Mutations in an antibody Fv against a DUF5615 family PIN-like protein

The target was a bacterial DUF5615 family PIN-like protein.

Target sequence: MKPLDFPLLADENIHPEVIVYLRESGYDIVSVSERGLSGQSDDAILNIAFQDRRIILTHDSDFGRLAILQDLPFVGIIYLRPGHIQASFTIKTIEVIQKQALSVQEKFILVAERTGNSVKIRLRQR

Starting Fv, numbered sequentially along each chain: VH: EVQLVESGGNLVQPGGSLRLSCEVSGFTLSEYVMSWVRQAPGQGLEWLSIIYTLSVTHYAESVKDRFTISRPDSKNTLYLQMNSLRAEDTGTYFCARPDPGLGGAIAVWGQGTTVTVSS VL: DIQMTQSPSSLSASVGDRVTITCQASQDISNRLNWYQQKPGKAPKLLIYGASRLHTGVSSKFSGSGSGTHFTLTISSLQPEDIATYYCQQNYIPYISFGGGTKVEIK

Folding the sequences together gives this model.
Amino acid sequence: MKPLDFPLLADENIHPEVIVYLRESGYDIVSVSERGLSGQSDDAILNIAFQDRRIILTHDSDFGRLAILQDLPFVGIIYLRPGHIQASFTIKTIEVIQKQALSVQEKFILVAERTGNSVKIRLRQR
Amino acid sequence: EVQLVESGGNLVQPGGSLRLSCEVSGFTLSEYVMSWVRQAPGQGLEWLSIIYTLSVTHYAESVKDRFTISRPDSKNTLYLQMNSLRAEDTGTYFCARPDPGLGGAIAVWGQGTTVTVSS
Amino acid sequence: DIQMTQSPSSLSASVGDRVTITCQASQDISNRLNWYQQKPGKAPKLLIYGASRLHTGVSSKFSGSGSGTHFTLTISSLQPEDIATYYCQQNYIPYISFGGGTKVEIK
């Protein structure tokens, strides 16, 4: 499967316009805010995503750290960096993920880091 | 009834400009994803551009930097501004409405408007 | 970009024949493949979306299958009204692409 084939749970730091863009592009995405989960701890969000069989889309590095260091169950994590006030910046980062010929299984962590106009992707498959 | 009606197709010289219009009825244009698709005579379909509800746009590489998709808020009209036209831009241009409920497939098409780029 | 390769580019079959058209993607597109029928001088008509889901109002003689990189459209019993060009299309990435088309004719 490709990373974005999984159902997504967008962390509350993901710009609302990014969520609309992905949903209009036909991806299965819900947000922490839409699920009434705002203010929950990262470990609670990680557990809810796992129970719902969703991967986490986030600007927060703590989800990957928690999953690995505390050996918590997860389906997948997509970590986009940096965060940005303009959704178009983050959408461009996501477009690079969309274009890559990546194949993943459950328990993956994908880091997409944008610097200027380039995006570096690192994948960890567990 | 949902309808898409294209207009503005014409004969134009290479290097010229042309603006296509797509008037919509039966829905609120600003609430939908919209797209342009063209077809050269005797050839296949070629996607050109898409505009999302929050005005994010994407373009095919063949038309990037020459074509601009837009939909001013005060109108029920989608536009395609075409600059620096080339002979290979000749074809029929369709207005299209992708449907997120159909996974982004295009169930609603206009009947097309014809653009000819010739000296 | 994702290239979509259709085959054959054209075919001729007899009335009542089962016709199969194939489409290959240059990379995994999951099930985000759509099939369109286009008759001469007309706009395309959506037949199948999501690789295998029949669009409302489309005859059940059309069926789609496949996922990943290889997809097929099947016409169970070809009739004169099925003379058209058929296109596959991916919308897995925002840069949409169509296959080159398959022209279907009656012998």
């Amino acid at each position: 499967m490709k990373p974005l084939d999984f159902p997504l749970l967008a962390d509350e730091n993901i710009h609302p316009e990014v969520i609309v863009y992905l949903r209009e592009s036909g991806y299965d995405i819900v947000s922490v805010s839409e699920r009434g989960l705002s203010g929950q701890s990262d470990d609670a969000i990680l557990n809810i995503a796992f129970q719902d069989r969703r991967i986490i889309l986030t600007h927060d590095s703590d989800f990957g750290r928690l999953a690995i260091l505390q050996d918590l169950p997860f389906v997948g994590i997509i970590y986009l960096r940096p965060g940005h006030i303009q959704a178009s910046f983050t959408i461009k980062t996501i477009e690079v993920i969309q274009k890559q010929a990546l194949s993943v299984q459950e328990k993956f962590i994908l880091v997409a880091e944008r610097t200027g106009n380039s995006v570096k992707i690192r994948l960890r498959q567990r | 009834e949902v309808q898409l009606v294209e207009s503005g197709g014409n004969l134009v010289q290479p290097g010229g400009s042309l603006r296509l219009s797509c008037e919509v009825s039966g829905f609120t244009l600003s609430e939908y994803v919209m797209s342009w698709v063209r077809q050269a005579p005797g050839q296949g379909l070629e996607w050109l551009s898409i505009i999302y509800t929050l005005s994010v746009t994407h373009y095919a590489e063949s038309v990037k930097d020459r074509f601009t998709i837009s939909r001013p808020d005060s109108k029920n009209t989608l536009y395609l501004q075409m600059n620096s036209l080339r002979a290979e831009d000749t074809g029929t241009y369709f207005c299209a409405r992708p449907d997120p409920g159909l996974g982004g497939a295009i169930a609603v098409w206009g009947q097309g408007t014809t653009v000819t780029v010739s000296s | 970009d994702i290239q979509m390769t259709q085959s054959p580019s054209s075919l001729s079959a007899s009335v009542g024949d089962r016709v199969t058209i194939t489409c290959q993607a240059s990379q995994d597109i999951s099930n985000r493949l759509n099939w369109y029928q286009q008759k001469p001088g007309k706009a395309p008509k959506l037949l199948i979306y999501g690789a295998s889901r029949l669009h409302t109002g489309v005859s059940s003689k059309f069926s789609g299958s496949g996922s990943g990189t290889h997809f097929t459209l099947t016409i169970s019993s070809l009739q004169p009204e099925d003379i058209a060009t058929y296109y596959c299309q991916q919308n897995y990435i925002p840069y949409i692409s169509f296959g080159g088309g398959t022209k279907v004719e009656i012998k």

All structures and binding outcomes here were computed predictions, and none was measured in an experiment.

Step 1 was H:L54E in CDR-H2 (H: and L: mark the binder's heavy and light chains, and target residues have no prefix). H:Leu54 had rested against Glu17 and Val20 on a target helix. Predicted affinity following the mutation turned out far lower. The variant could not be placed reliably on the target. A carboxylate here was probably repelled by Glu17 and made a poor partner for nonpolar Val20.

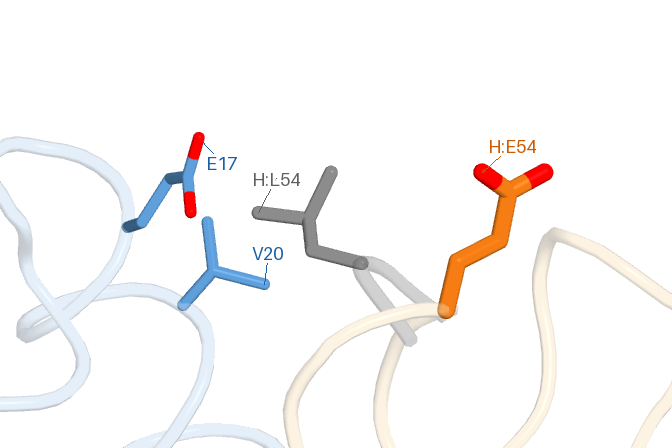
H:L54E laid onto the earlier pose, with the old side chain gray, the new one orange, and the target's Glu17 and Val20 blue. Throughout, dashed lines are the polar contacts of just the one model drawn; only those that persist from model to model count as bonds in the text.

Step 2, L:Y95H, replaced a CDR-L3 tyrosine that had hydrogen-bonded to Glu95 and leaned on Lys99. The mutation weakened predicted binding and left the docking uncertain. The smaller histidine ring may have been unable to span the same stretch of helix.

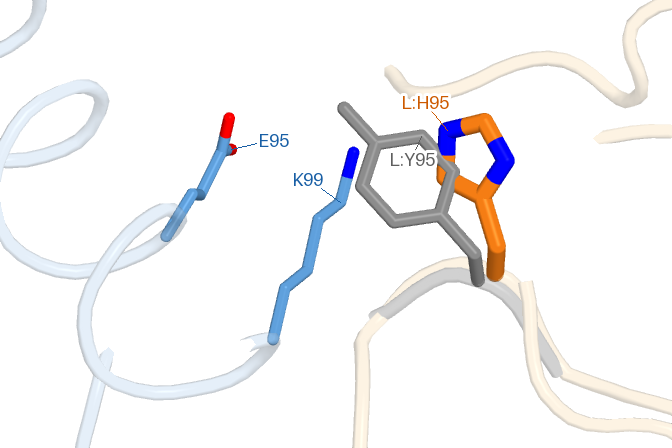
L:Y95H with Glu95 and Lys99.

Step 3 was L:D28G in CDR-L1. L:Asp28 had touched Lys2 and made a backbone hydrogen bond to it, while lying near the like-charged Asp5. With glycine, the binder's modelled hold on the target loosened, and no dependable pose emerged. Added loop flexibility and lost attraction to Lys2 may have outweighed any relief from repulsion.

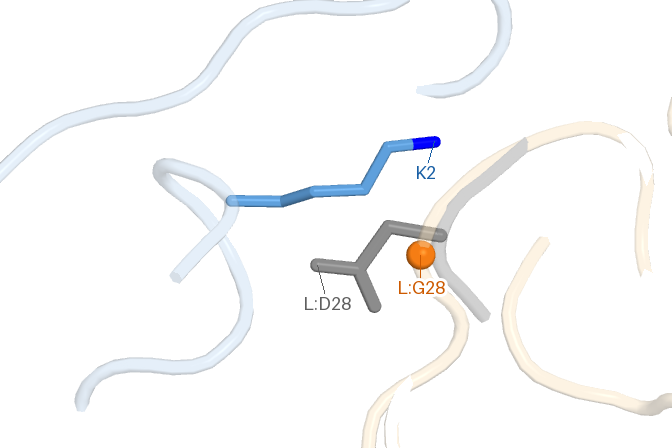
L:D28G overlaid on the earlier pose, beside Lys2.

Step 4, L:I93T, changed a CDR-L3 residue that had lain against Gln98. Computed affinity came out lower. The binding geometry became unclear, but the smaller, more polar threonine plausibly offered less packing surface.

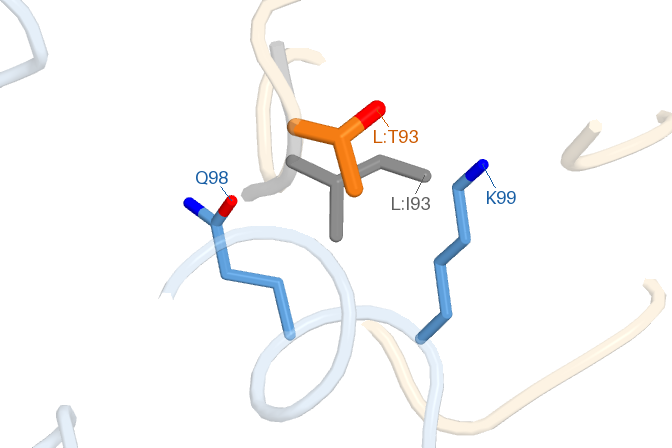
L:I93T with Gln98 and Lys99.

Step 5 was H:V56L in CDR-H2, where valine had touched Tyr21. The mutation improved predicted binding, and this variant replaced the starting design as the running best. H:Leu56 kept Tyr21 and also reached Ile91, so the longer side chain probably covered a hydrophobic patch more fully. Elsewhere, L:Tyr92 gained contact with Gln98 and L:Pro94 shifted from Gln98 to Glu95, while H:Tyr52 lost contact with Glu24 and H:His58 lost its hydrogen bond to Tyr21.

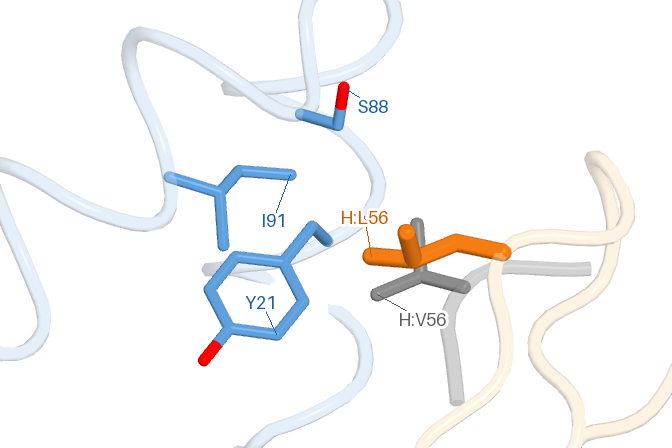
H:V56L with Tyr21, Ser88 and Ile91.

Step 6, H:E31K, reversed the charge of a CDR-H1 residue that had made no lasting contact with the target. The modelled hold was about the same as that of the running best, and the mutation was not kept. Lysine found no steady partner either, which likely explained the indifference to charge. The hydrogen bond from L:Tyr95 to Glu95 disappeared at no evident cost.

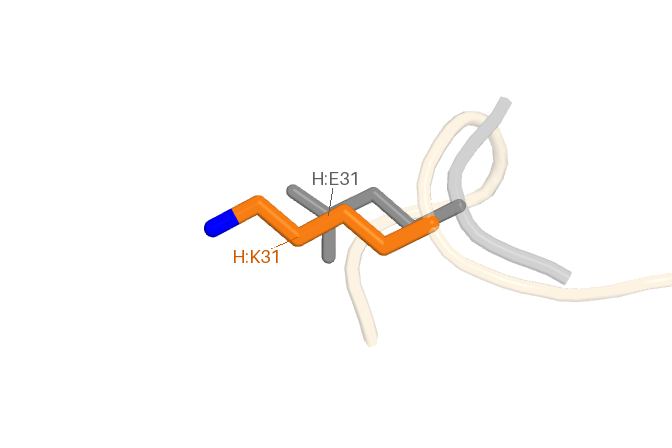
H:E31K, with no target residue near enough to draw.

Step 7 was H:T53V in CDR-H2. H:Thr53 had sat against Glu24 and hydrogen-bonded to it through both backbone and side chain. Predicted affinity turned out far lower, and the complex had no trustworthy arrangement. Since valine is nearly the same shape as threonine, the missing hydroxyl was the likely cause.

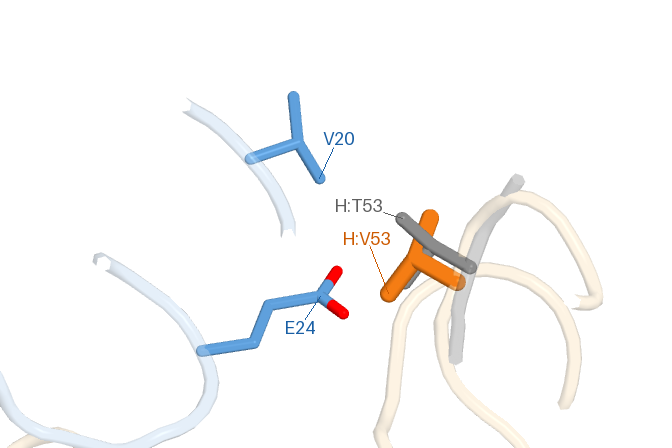
H:T53V with Val20 and Glu24.

Step 8, H:L54I, swapped the leucine lying on Glu17 and Val20 for its isomer. This improved computed binding, and the mutation joined H:V56L in the running best. H:Ile54 touched the same residues, and the hydrogen bond from L:Tyr95 to Glu95 was lost, so the contacts did not explain the gain. Branching closer to the backbone may have suited the helix surface better.

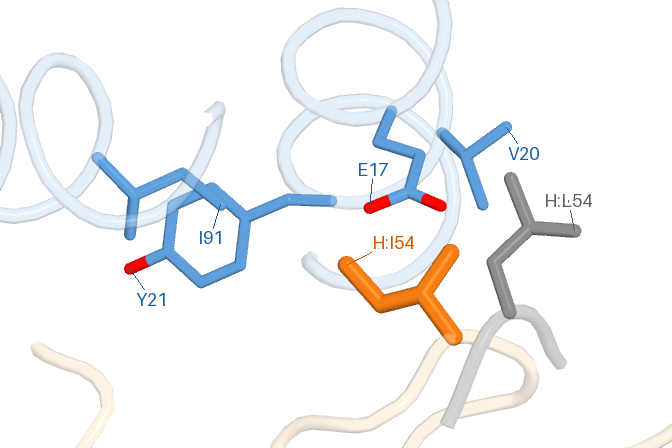
H:L54I with Glu17, Val20, Tyr21 and Ile91.

Step 9 was L:P94K in CDR-L3, where proline had rested on Glu95. With lysine, the predicted hold loosened. L:Lys94 kept that contact and added a salt bridge to Glu95, and L:Tyr92 gained a hydrogen bond to the Gln98 backbone, but L:Tyr95 came away from Lys99. Proline's restraint on the loop may have been worth more than the new polar contacts.

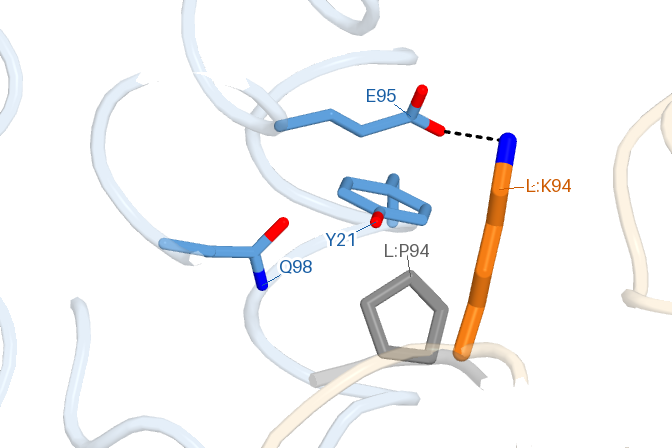
L:P94K with Tyr21, Glu95 and Gln98.

Step 10, L:R32Q, replaced a CDR-L1 arginine that had hydrogen-bonded to the backbone of Ser25 and Gly26 and lain against Tyr27. Computed affinity was far lower, with no reliable placement of the Fv. Glutamine, shorter and neutral, probably could not match arginine's reach or its attraction to backbone carbonyls where the helix gave way to a loop.

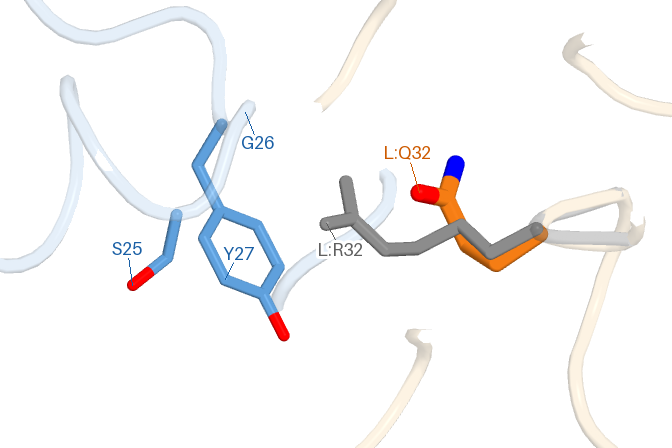
L:R32Q laid onto the earlier pose, with Ser25, Gly26 and Tyr27.

Step 11 was H:V33T in CDR-H1, where valine had flanked Glu24. The mutation weakened modelled binding. H:Thr33 made a hydrogen bond to Glu24 in place of the nonpolar contact. That bond may not have repaid the lost packing and the cost of stripping water from the hydroxyl.

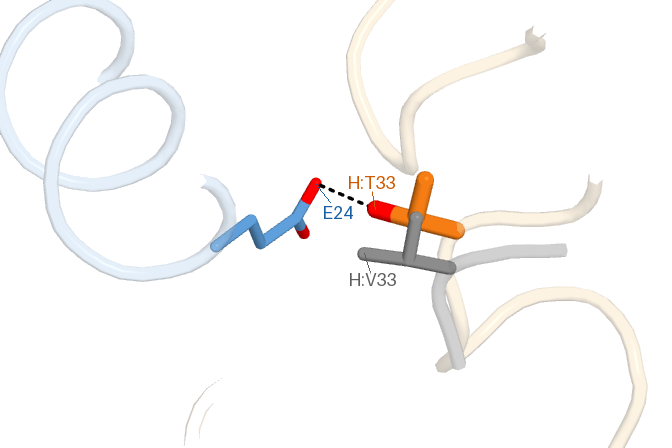
H:V33T beside Glu24.

Step 12 was L:Y92D in CDR-L3. The tyrosine had touched Lys2 and Gln98 and made a backbone hydrogen bond to Tyr27. With aspartate, the predicted hold tightened, and the mutation was added to the running best. L:Asp92 kept the backbone bond and formed a salt bridge with Lys2, while L:Pro94 regained contact with Gln98. Pairing with Lys2 apparently outweighed both the loss of the ring and the nearby negative charge of Asp5.

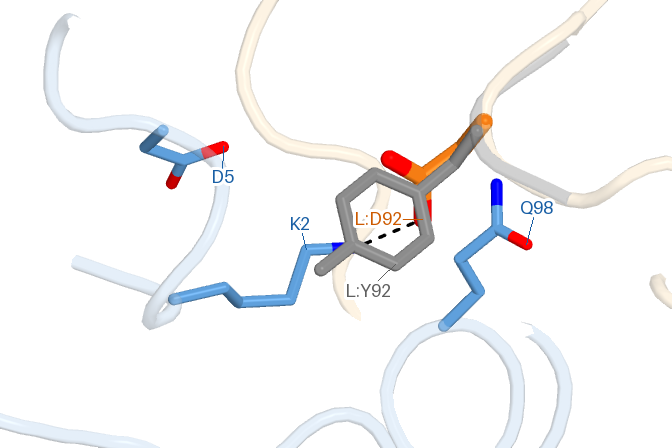
L:Y92D with Lys2, Asp5 and Gln98.

Step 13, H:I54H, replaced the isoleucine that had covered Glu17 and Val20. Predicted affinity turned out lower. H:His54 met the same residues, while L:Pro94 lost Gln98. A flat, polar ring probably suited Val20 less well than an aliphatic side chain did.

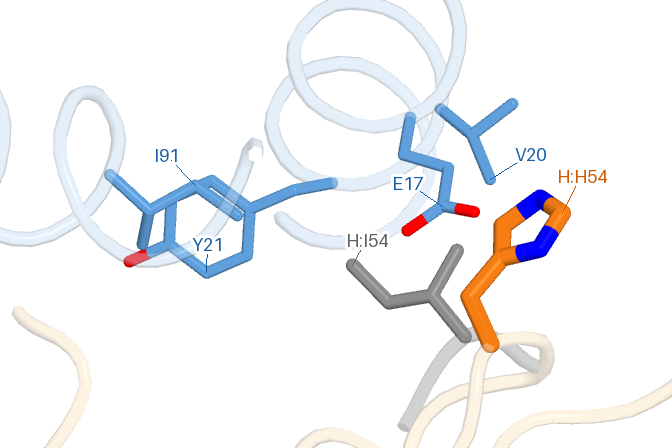
H:I54H with Glu17, Val20, Tyr21 and Ile91.

Step 14, H:T53E, changed the threonine that had packed against Glu24 and hydrogen-bonded to it. The mutation greatly weakened computed binding, and no credible pose was found. As with valine, the hydroxyl was gone, and glutamate presumably added repulsion from Glu24.

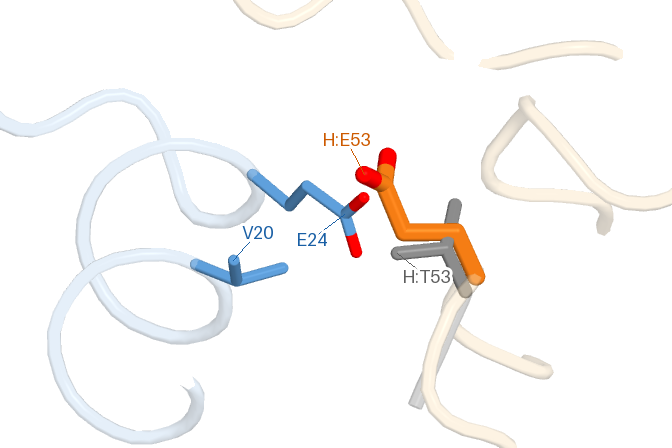
H:T53E overlaid on the earlier pose, with Val20 and Glu24.

Step 15 was H:P100S in CDR-H3, where proline had bordered Glu24. With serine, the modelled hold was essentially unchanged, and the running best kept proline. H:Ser100 also touched Glu24, suggesting that this contact did not depend on the ring.

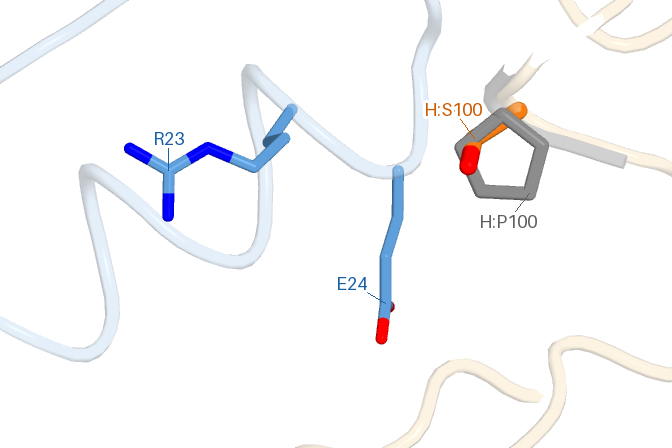
H:P100S with Arg23 and Glu24.

The best design overall carried H:L54I, H:V56L and L:Y92D. It was predicted to bind far better than the starting design, and its interface was modelled with confidence.

Final sequence: VH: EVQLVESGGNLVQPGGSLRLSCEVSGFTLSEYVMSWVRQAPGQGLEWLSIIYTISLTHYAESVKDRFTISRPDSKNTLYLQMNSLRAEDTGTYFCARPDPGLGGAIAVWGQGTTVTVSS VL: DIQMTQSPSSLSASVGDRVTITCQASQDISNRLNWYQQKPGKAPKLLIYGASRLHTGVSSKFSGSGSGTHFTLTISSLQPEDIATYYCQQNDIPYISFGGGTKVEIK

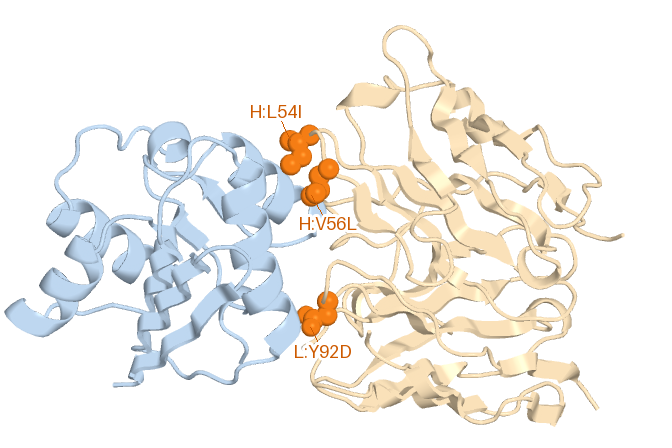
The whole final complex, with the target pale blue, the binder pale orange, and the side chains changed by H:L54I, H:V56L and L:Y92D as orange spheres.

On the heavy chain, the predictions favored a CDR-H2 that combined a polar anchor with aliphatic packing. Target Glu24 was best served by the hydroxyl of H:Thr53, with nonpolar H:Val33 alongside. The helical surface nearby favored H:Ile54 against Glu17 and Val20, and H:Leu56 reaching across Tyr21 and Ile91. H:Tyr52 on Tyr21 and H:His58 on Glu95 also lined the final interface but were never varied. H:Glu31 and H:Pro100 each tolerated the one replacement tried.

On the light chain, the predictions favored aspartates at L:28 and L:92 near Lys2, and the long, positive L:Arg32 by Tyr27, although its hydrogen bonds to the target backbone were absent from the final model. They also favored keeping the hydrophobic L:Ile93, rigid L:Pro94 and aromatic L:Tyr95 against the helix bearing Glu95, Gln98 and Lys99.

The changes most to avoid, by predicted cost, were glutamate at H:53 or H:54 facing the acidic helix, removal of the H:Thr53 hydroxyl, and loss of L:Arg32. More polar replacements at the packing positions H:33, H:54 and L:93 to L:95 were also disfavored, even where they added a hydrogen bond or a salt bridge.